Designing a minibinder against the CPZ-55 prophage protein

The target is the CPZ-55 prophage protein from Escherichia.

Target sequence: MLALRVVFGIARTVAERVSDLKHSPLSEQPLKRQMLRLWAEYSLGTINRLIAGKLKDGSSLHECSPDEKEFVKRLKLIRADIHSQLASVGCDLED

Starting binder: MFEAAMKFIDEAMERAEKIKKENPSDAVDAILTALDVGKPLIEKIEELKKESESEKDKKIKDDYPEIGIEQLKEAADEFFDDVDN

In silico complex, binder last:
């Protein structure tokens, strides 16, 4: 519960920066896109590390408790939303 | 902004580590992870700001991370408040 509030706040920041980028003058958009990419790396990095911590070095979810499985599932949903927001402004992360 | 953000991160990590020793939780892990990832990001942004020659670019680089840092502070403060209840 409380851990998801932390991740939710991070995702809200991404959504706010995407909205700001869409309403920015075209001359500012390239730099704002660069800054958004950096912030997205922070957001996704945090989420991916939390998921990895629950999966015990690449173990499948079957070793996780029901509560841990739900936490990972919700993290993956937030991650997908972040990717969707970034795609809406052409700010895909490189592999 | 750089010195204040770094001081906040260091102090919040220290406080959260103490809480983790007494009451391990997913919430404290989330706070520590966010702080640990955020520190190099702030360092990178400050480095980029030093490379800027335009006042317009410097302002964007100052303003853009400020909202994210505020959200991180809000999340940490909410966590610390719940612990203190």
């Amino acid at each position: 519960m409380l851990a998801l509030r932390v991740v939710f706040g991070i995702a809200r920041t991404v959504a706010e920066r995407v909205s700001d980028l869409k309403h920015s003058p075209l001359s500012e958009q390239p730099l704002k896109r660069q800054m958004l990419r950096l912030w997205a790396e922070y957001s996704l990095g945090t989420i991916n590390r939390l998921i990895a911590g629950k999966l015990k070095d690449g173990s499948s979810l079957h070793e996780c408790s029901p509560d841990e499985k739900e936490f990972v599932k919700r993290l993956k949903l937030i991650r997908a939303d972040i990717h969707s927001q970034l795609a809406s402004v052409g700010c895909d992360l490189e592999d | 902004m750089f010195e204040a953000a770094m001081k906040f991160i260091d102090e919040a990590m220290e406080r959260a580590e103490k809480i983790k020793k007494e009451n391990p939780s997913d919430a404290v892990d989330a706070i520590l992870t966010a702080l640990d990832v955020g520190k190099p990001l702030i360092e990178k942004i400050e480095e980029l700001k030093k490379e800027s020659e335009s006042e317009k670019d410097k302002k964007i680089k100052d303003d853009y991370p400020e909202i994210g840092i505020e959200q991180l502070k809000e999340a940490a403060d909410e966590f610390f408040d719940d612990v203190d209840n």

All structures and binding effects described here are computed, not measured.

Problem. In the starting binder, our first reference, Ala34 grazes target Val6, Ile10, Tyr42 and Thr46, while Asp57 meets target Leu31 and Asp82 target Leu2. What does A34W+D57Y+D82Y do to binding?

Solution. It impairs predicted binding, and the mutant cannot be placed reliably. Tryptophan may be too large for alanine's space, though any of the replacements could be responsible.

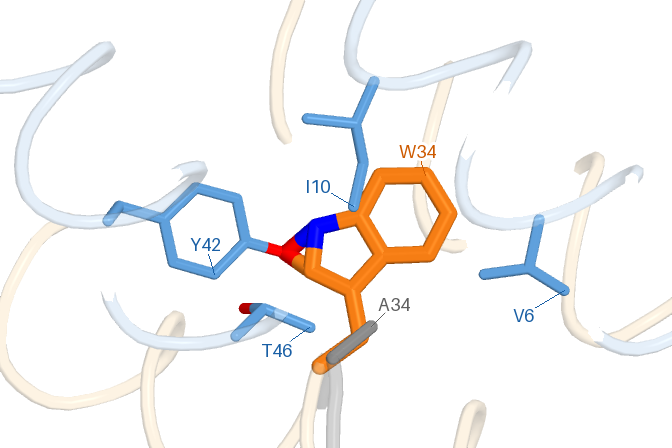
A34W beside target Val6, Ile10, Tyr42 and Thr46, with the old side chain gray, the new one orange and target residues blue. The close-ups each come from a single predicted structure, whose polar contacts are dashed; the text counts only contacts that most of the models share.

Problem. Binder Glu22 has no lasting target contact, and Asp82 rests against target Leu2. Is E22K+D82E bad news for binding?

Solution. No, the predicted news is neutral, so the reference stays. Lys22 remains unengaged. The longer Glu82 forms a salt bridge with target Arg5, perhaps merely compensating for leaving Leu2.

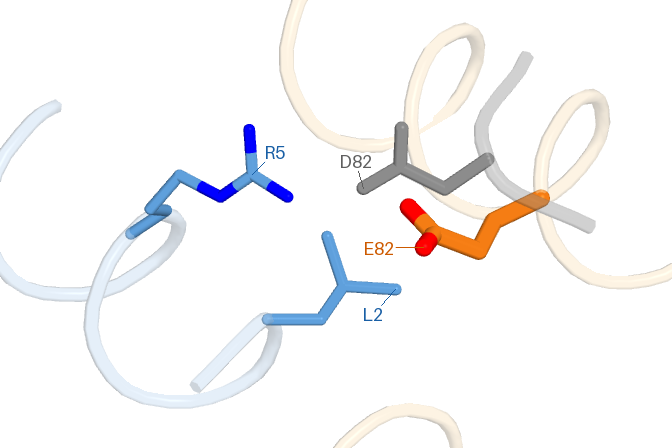
D82E with target Leu2 and Arg5.

Problem. Binder Asp26 pairs with target Lys54 and touches target Phe71; Val37 meets target Tyr42 and Arg49. Tyr64 lies against target Arg17, Lys32, Met35 and Leu36, hydrogen-bonding to the Arg17 backbone. If only improvements are worth making, does D26N+V37N+Y64W qualify?

Solution. It qualifies: predicted binding rises, and this mutant becomes the reference. Asn26 hydrogen-bonds to target Lys54, whose salt bridge passes to binder Asp29. Asn37 adds hydrogen bonds to target Thr46 and Arg49, and Trp64 extends to target Asp20. Better polar pairing and a broader ring may both contribute.

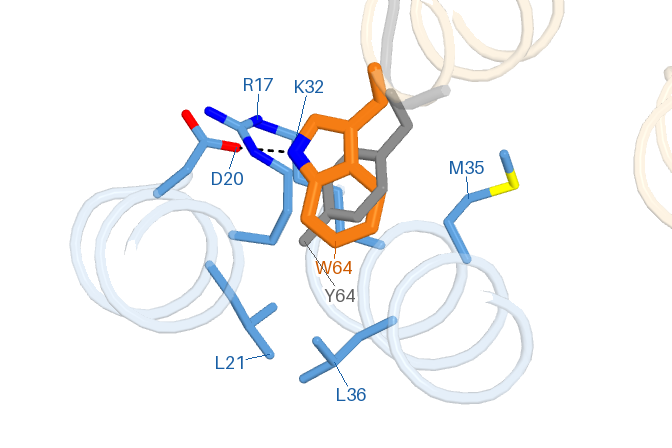
Y64W with target Arg17, Asp20, Leu21, Lys32, Met35 and Leu36.

Problem. On binder helix 3, Ile60 contacts target Glu28, Leu31 and Lys32, and Trp64 covers the patch around target Met35 and Leu36. How does I60N+W64Q affect binding?

Solution. It severely impairs predicted binding, leaving no trustworthy binding mode. Smaller polar amides probably cannot cover the greasy surface that these side chains bury together.

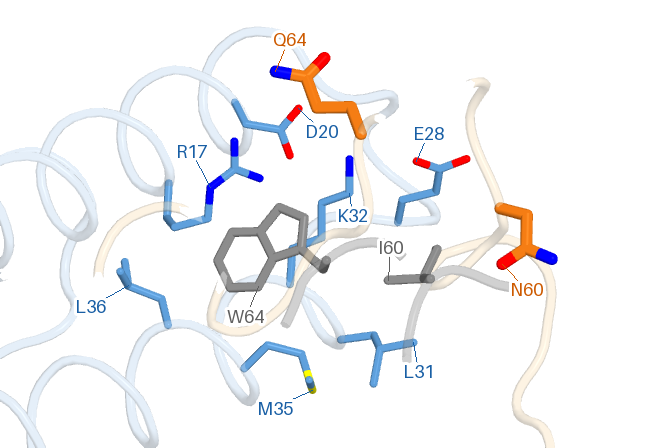
I60N+W64Q overlaid on the reference pose, with target Arg17, Asp20, Glu28, Leu31, Lys32, Met35 and Leu36.

Problem. Binder Thr33 sits against target Thr46, Arg49 and Leu50, and Leu41 against target Leu38, Trp39 and Tyr42. Gly68 skims target Thr13 and Trp39. Does T33N+L41M+G68N spell trouble?

Solution. Yes, predicted binding suffers. Asn33 hydrogen-bonds to target Arg49 but leaves Thr46, Met41 loses target Leu38, and Asn68 presses against target Thr13 and Trp39. The original branched side chains may fit better, and binder Asp29 also loses its salt bridge.

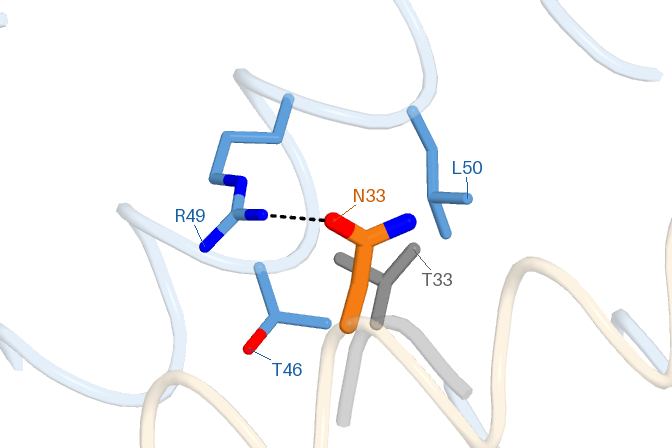
T33N with target Thr46, Arg49 and Leu50.

Problem. Binder Asn26 hydrogen-bonds to target Lys54, Pro65 touches target Met35, and Ile67 brushes target Glu16 and Arg17. Does N26K+P65I+I67E earn a place in a budget reserved for improvements?

Solution. It does not; predicted binding is flat. Lys26 forms a salt bridge with target Asp67, but Ile65 has no steady partner and Glu67 sits near the like-charged target Glu16. Gains and losses may cancel.

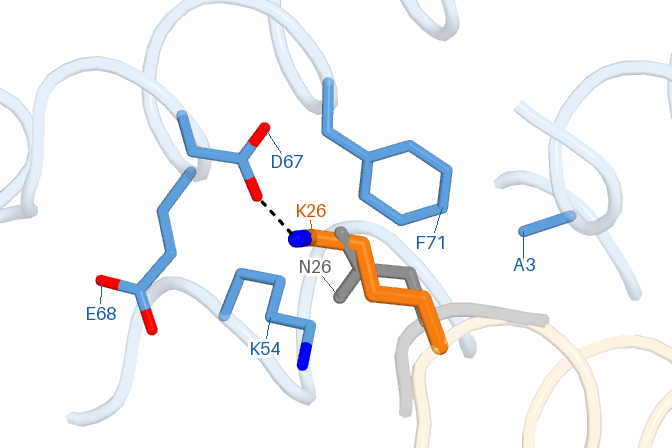
N26K with target Ala3, Lys54, Asp67, Glu68 and Phe71.

Problem. Binder Gly68, in helix 3, only skims target Thr13 and Trp39. What does G68A do?

Solution. It leaves predicted binding essentially unchanged and is not kept. The new methyl group meets target Trp39, but binder Trp64 loses target Asp20, possibly offsetting the gain.

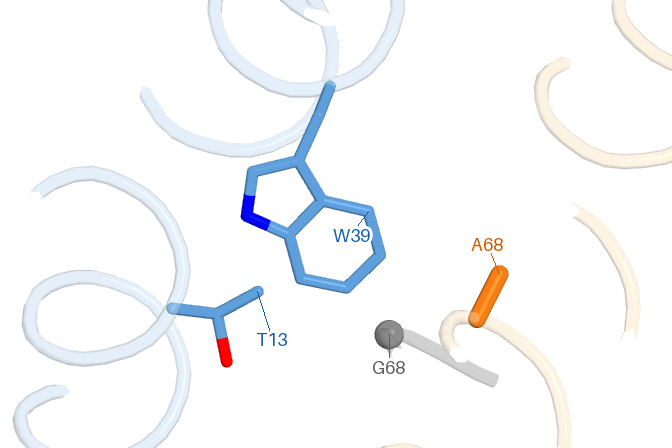
G68A with target Thr13 and Trp39.

Problem. Binder Asp36 forms a salt bridge with target Arg49, Asn37 hydrogen-bonds to target Thr46 and Arg49, and Trp64 reaches target Asp20. Is D36G+N37V+W64Y bad news?

Solution. Yes, binding is predicted to weaken. Gly36 loses the salt bridge, Val37 cannot form side-chain hydrogen bonds, and Tyr64 trades target Asp20 for the Arg17 backbone. Stripping polar partners from target Arg49 is a plausible cause, although the smaller ring may also matter.

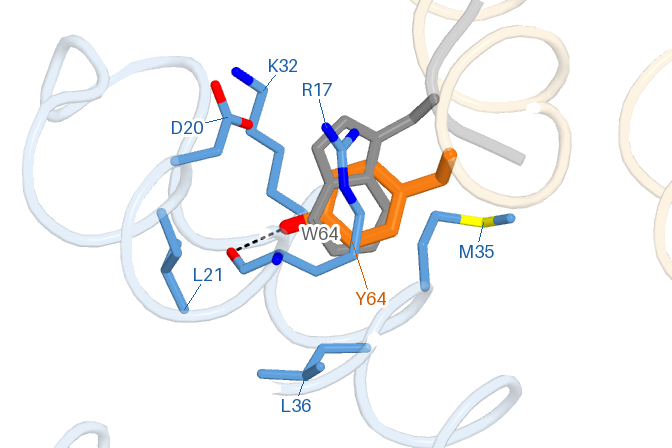
W64Y with target Arg17, Asp20, Leu21, Lys32, Met35 and Leu36.

Problem. Binder Met1 makes no consistent target contact, and Gln71 rests on target Gly9. Does M1E+Q71F qualify as an improvement?

Solution. It does: predicted binding goes up, giving a new reference. Binder Phe71 reaches target Gly9, Ile10 and Trp39, while Glu1 stays unengaged. Glycine's lack of a side chain probably leaves room for a ring against this nonpolar surface, though Q71F is not tested alone.

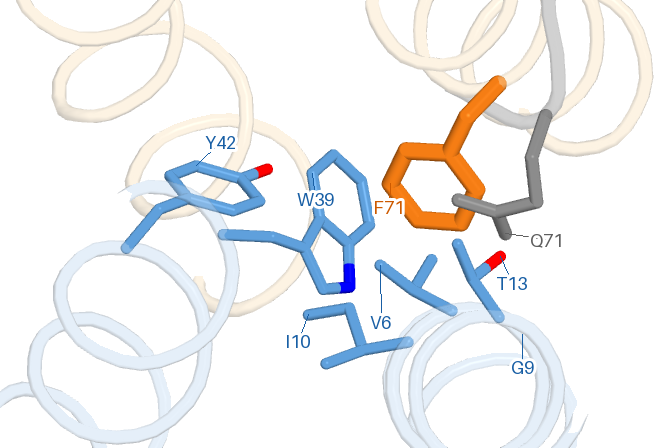
Q71F with target Val6, Gly9, Ile10, Thr13, Trp39 and Tyr42.

Problem. Binder Asp57 touches target Leu31, and Phe79 grazes target Leu2. What is the effect of D57R+F79L?

Solution. It impairs predicted binding. Arg57 still meets target Leu31 and Leu79 engages target Leu2, so the local contacts explain little. The cost may be indirect, as binder Phe71 loses target Trp39 and binder Asp82 loses target Leu2 and Arg5.

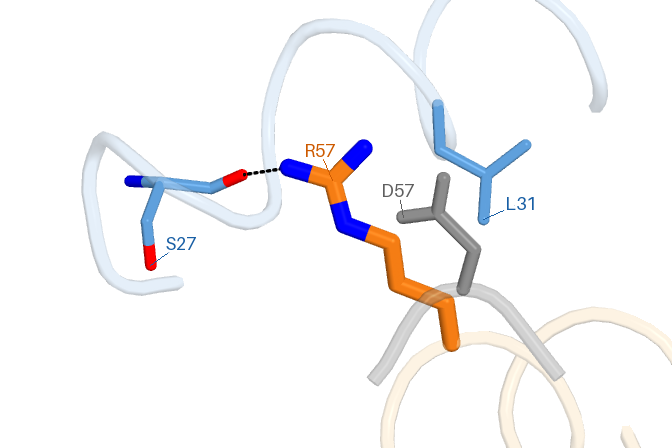
D57R with target Ser27 and Leu31.

Problem. Binder Asn37 hydrogen-bonds to target Thr46 and Arg49, Lys44 touches target Leu38 and pairs with target Glu41, and Phe71 covers target Gly9, Ile10 and Trp39. Does N37H+K44Y+F71Y hurt?

Solution. Yes, predicted binding suffers. His37 loses the bond to target Thr46, and Tyr44 gives up the salt bridge. Tyr71 hydrogen-bonds to the backbone of target Arg5 and Val6 but leaves Ile10 and Trp39. Satisfying its hydroxyl may draw the ring off its hydrophobic seat.

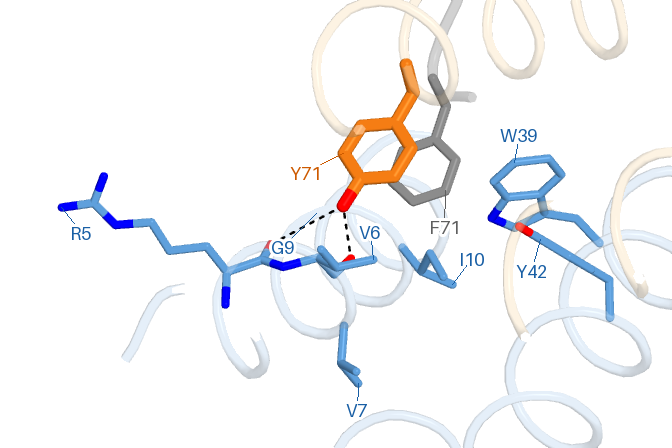
F71Y with target Arg5, Val6, Val7, Gly9, Ile10, Trp39 and Tyr42.

Problem. Binder Asp29 forms a salt bridge with target Lys54, while Leu72 lightly touches target Tyr42 and Phe79 target Leu2. With funds only for stronger binders, is D29S+L72K+F79Y worth making?

Solution. It is not; predicted binding falls sharply, and no dependable complex emerges. Serine cannot supply the salt bridge, and lysine may disrupt the binder's own hydrophobic packing, but the causes cannot be separated.

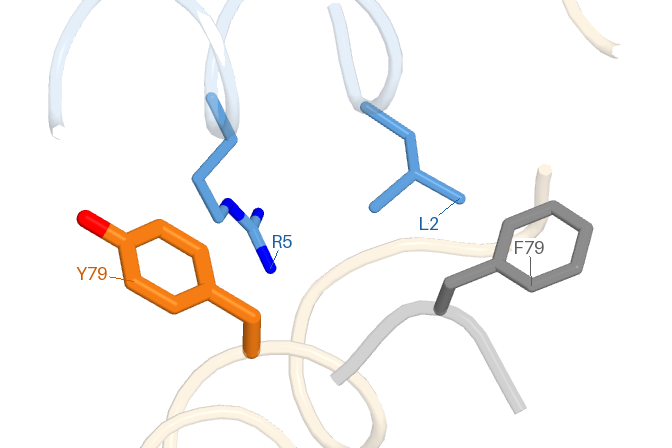
F79Y overlaid on the reference pose, with target Leu2 and Arg5.

Problem. In the present reference, binder Pro65 lies within helix 3 and has no stable target contact. What does P65L do to binding?

Solution. It greatly enhances predicted binding, and the mutant becomes the reference. Leu65 has no stable target contact either, so contacts do not explain the gain. Proline lacks the backbone NH that a helix uses, and leucine may steady the helix carrying binder Ile60, Trp64 and Phe71. The earlier P65I brought no net gain, but it came with other replacements, and isoleucine favors helices less than leucine does.

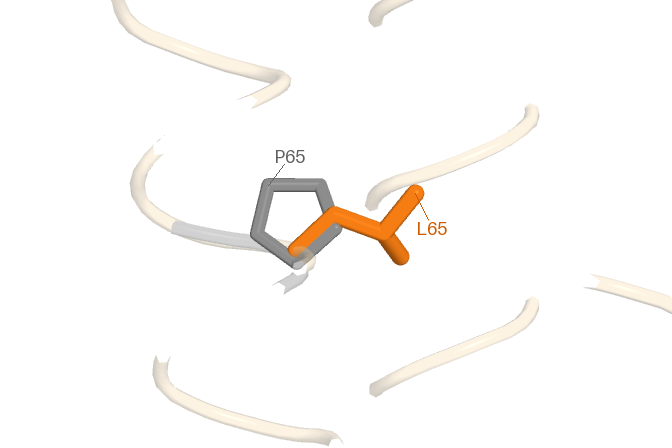
P65L, with no target residue near enough to draw.

Problem. Binder Asp29 pairs with target Lys54, and Ile45 lies against target Met35. Is D29E+I45R bad news?

Solution. Yes, predicted binding declines. Glu29 loses the salt bridge and only brushes target Leu50, suggesting that length matters as well as charge. Arg45 leaves target Met35, which probably prefers a nonpolar neighbor.

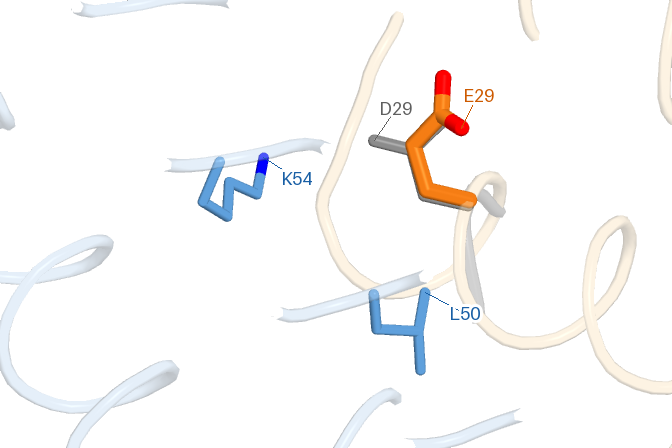
D29E with target Leu50 and Lys54.

Problem. Binder Ala30 lightly contacts target Ala3, Val6 and Leu50, and Lys61 lies along target Leu31 and Met35. Does A30I+K61N make the cut as an improvement?

Solution. It does not; predicted binding drops. Ile30 engages its neighbors more fully and adds target Val7 and Phe71, yet binder Ala27 loses target Leu2 and binder Asp29 loses its salt bridge. The extra bulk may shift helix 2, while the shorter Asn61 hardly reaches target Leu31 and Met35.

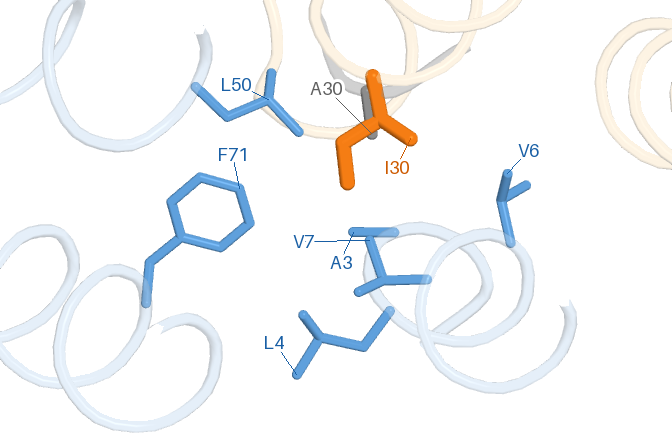
A30I with target Ala3, Leu4, Val6, Val7, Leu50 and Phe71.

Problem. The backbone of binder Ala34 hydrogen-bonds to target Tyr42. How does A34V change binding?

Solution. It impairs predicted binding. Val34 keeps that bond and adds contact with target Val6, so no lost contact explains the decline. A branched side chain may crowd the site or strain the helix, and crowding would also fit the earlier mutant containing A34W.

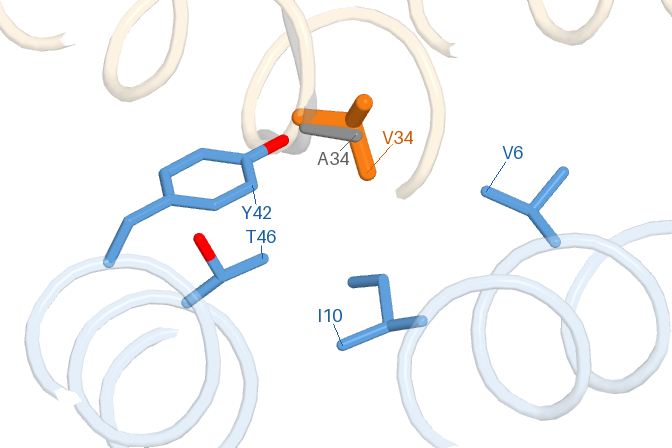
A34V with target Val6, Ile10, Tyr42 and Thr46.

The best design overall carries M1E+D26N+V37N+Y64W+P65L+Q71F. It is predicted to bind far better than the starting binder, with a confidently modelled interface.

Final binder: EFEAAMKFIDEAMERAEKIKKENPSNAVDAILTALDNGKPLIEKIEELKKESESEKDKKIKDDWLEIGIEFLKEAADEFFDDVDN

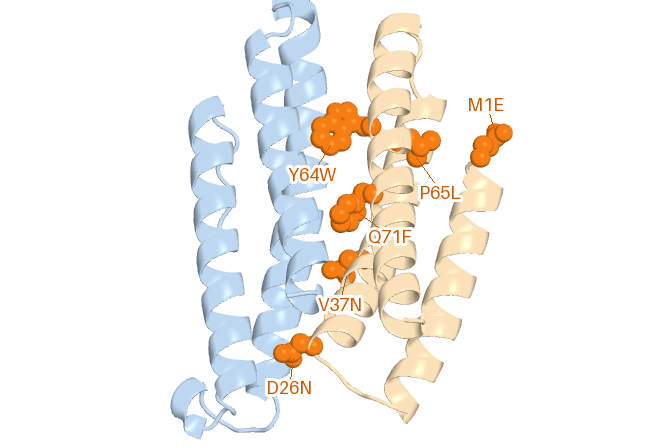
The final complex, with the target pale blue, the binder pale orange and side chains that differ from the start as orange spheres.

The predictions favor a binder that covers this target's nonpolar surface from two helices. On binder helix 3, they favor Ile60 against target Leu31, Trp64 against target Met35, Leu36 and Trp39, and Phe71 over target Gly9, Ile10 and Trp39, with leucine in place of proline at position 65. On binder helix 2, Leu41 and Ile45 extend that cover, and Thr33 fits against target Thr46 and Leu50. Polar partners complete the interface: binder Asn26 and Asp29 for target Lys54, Asp36 and Asn37 for target Arg49, and Asn37 also for target Thr46.

The predictions disfavor enlarging binder Ala34. Less certainly, because these replacements come in groups, they disfavor bulk at binder position 30, small polar residues at 60 and 64, arginine at 45, a hydroxyl on the ring at 71, and removing the charge or changing the reach of Asp29.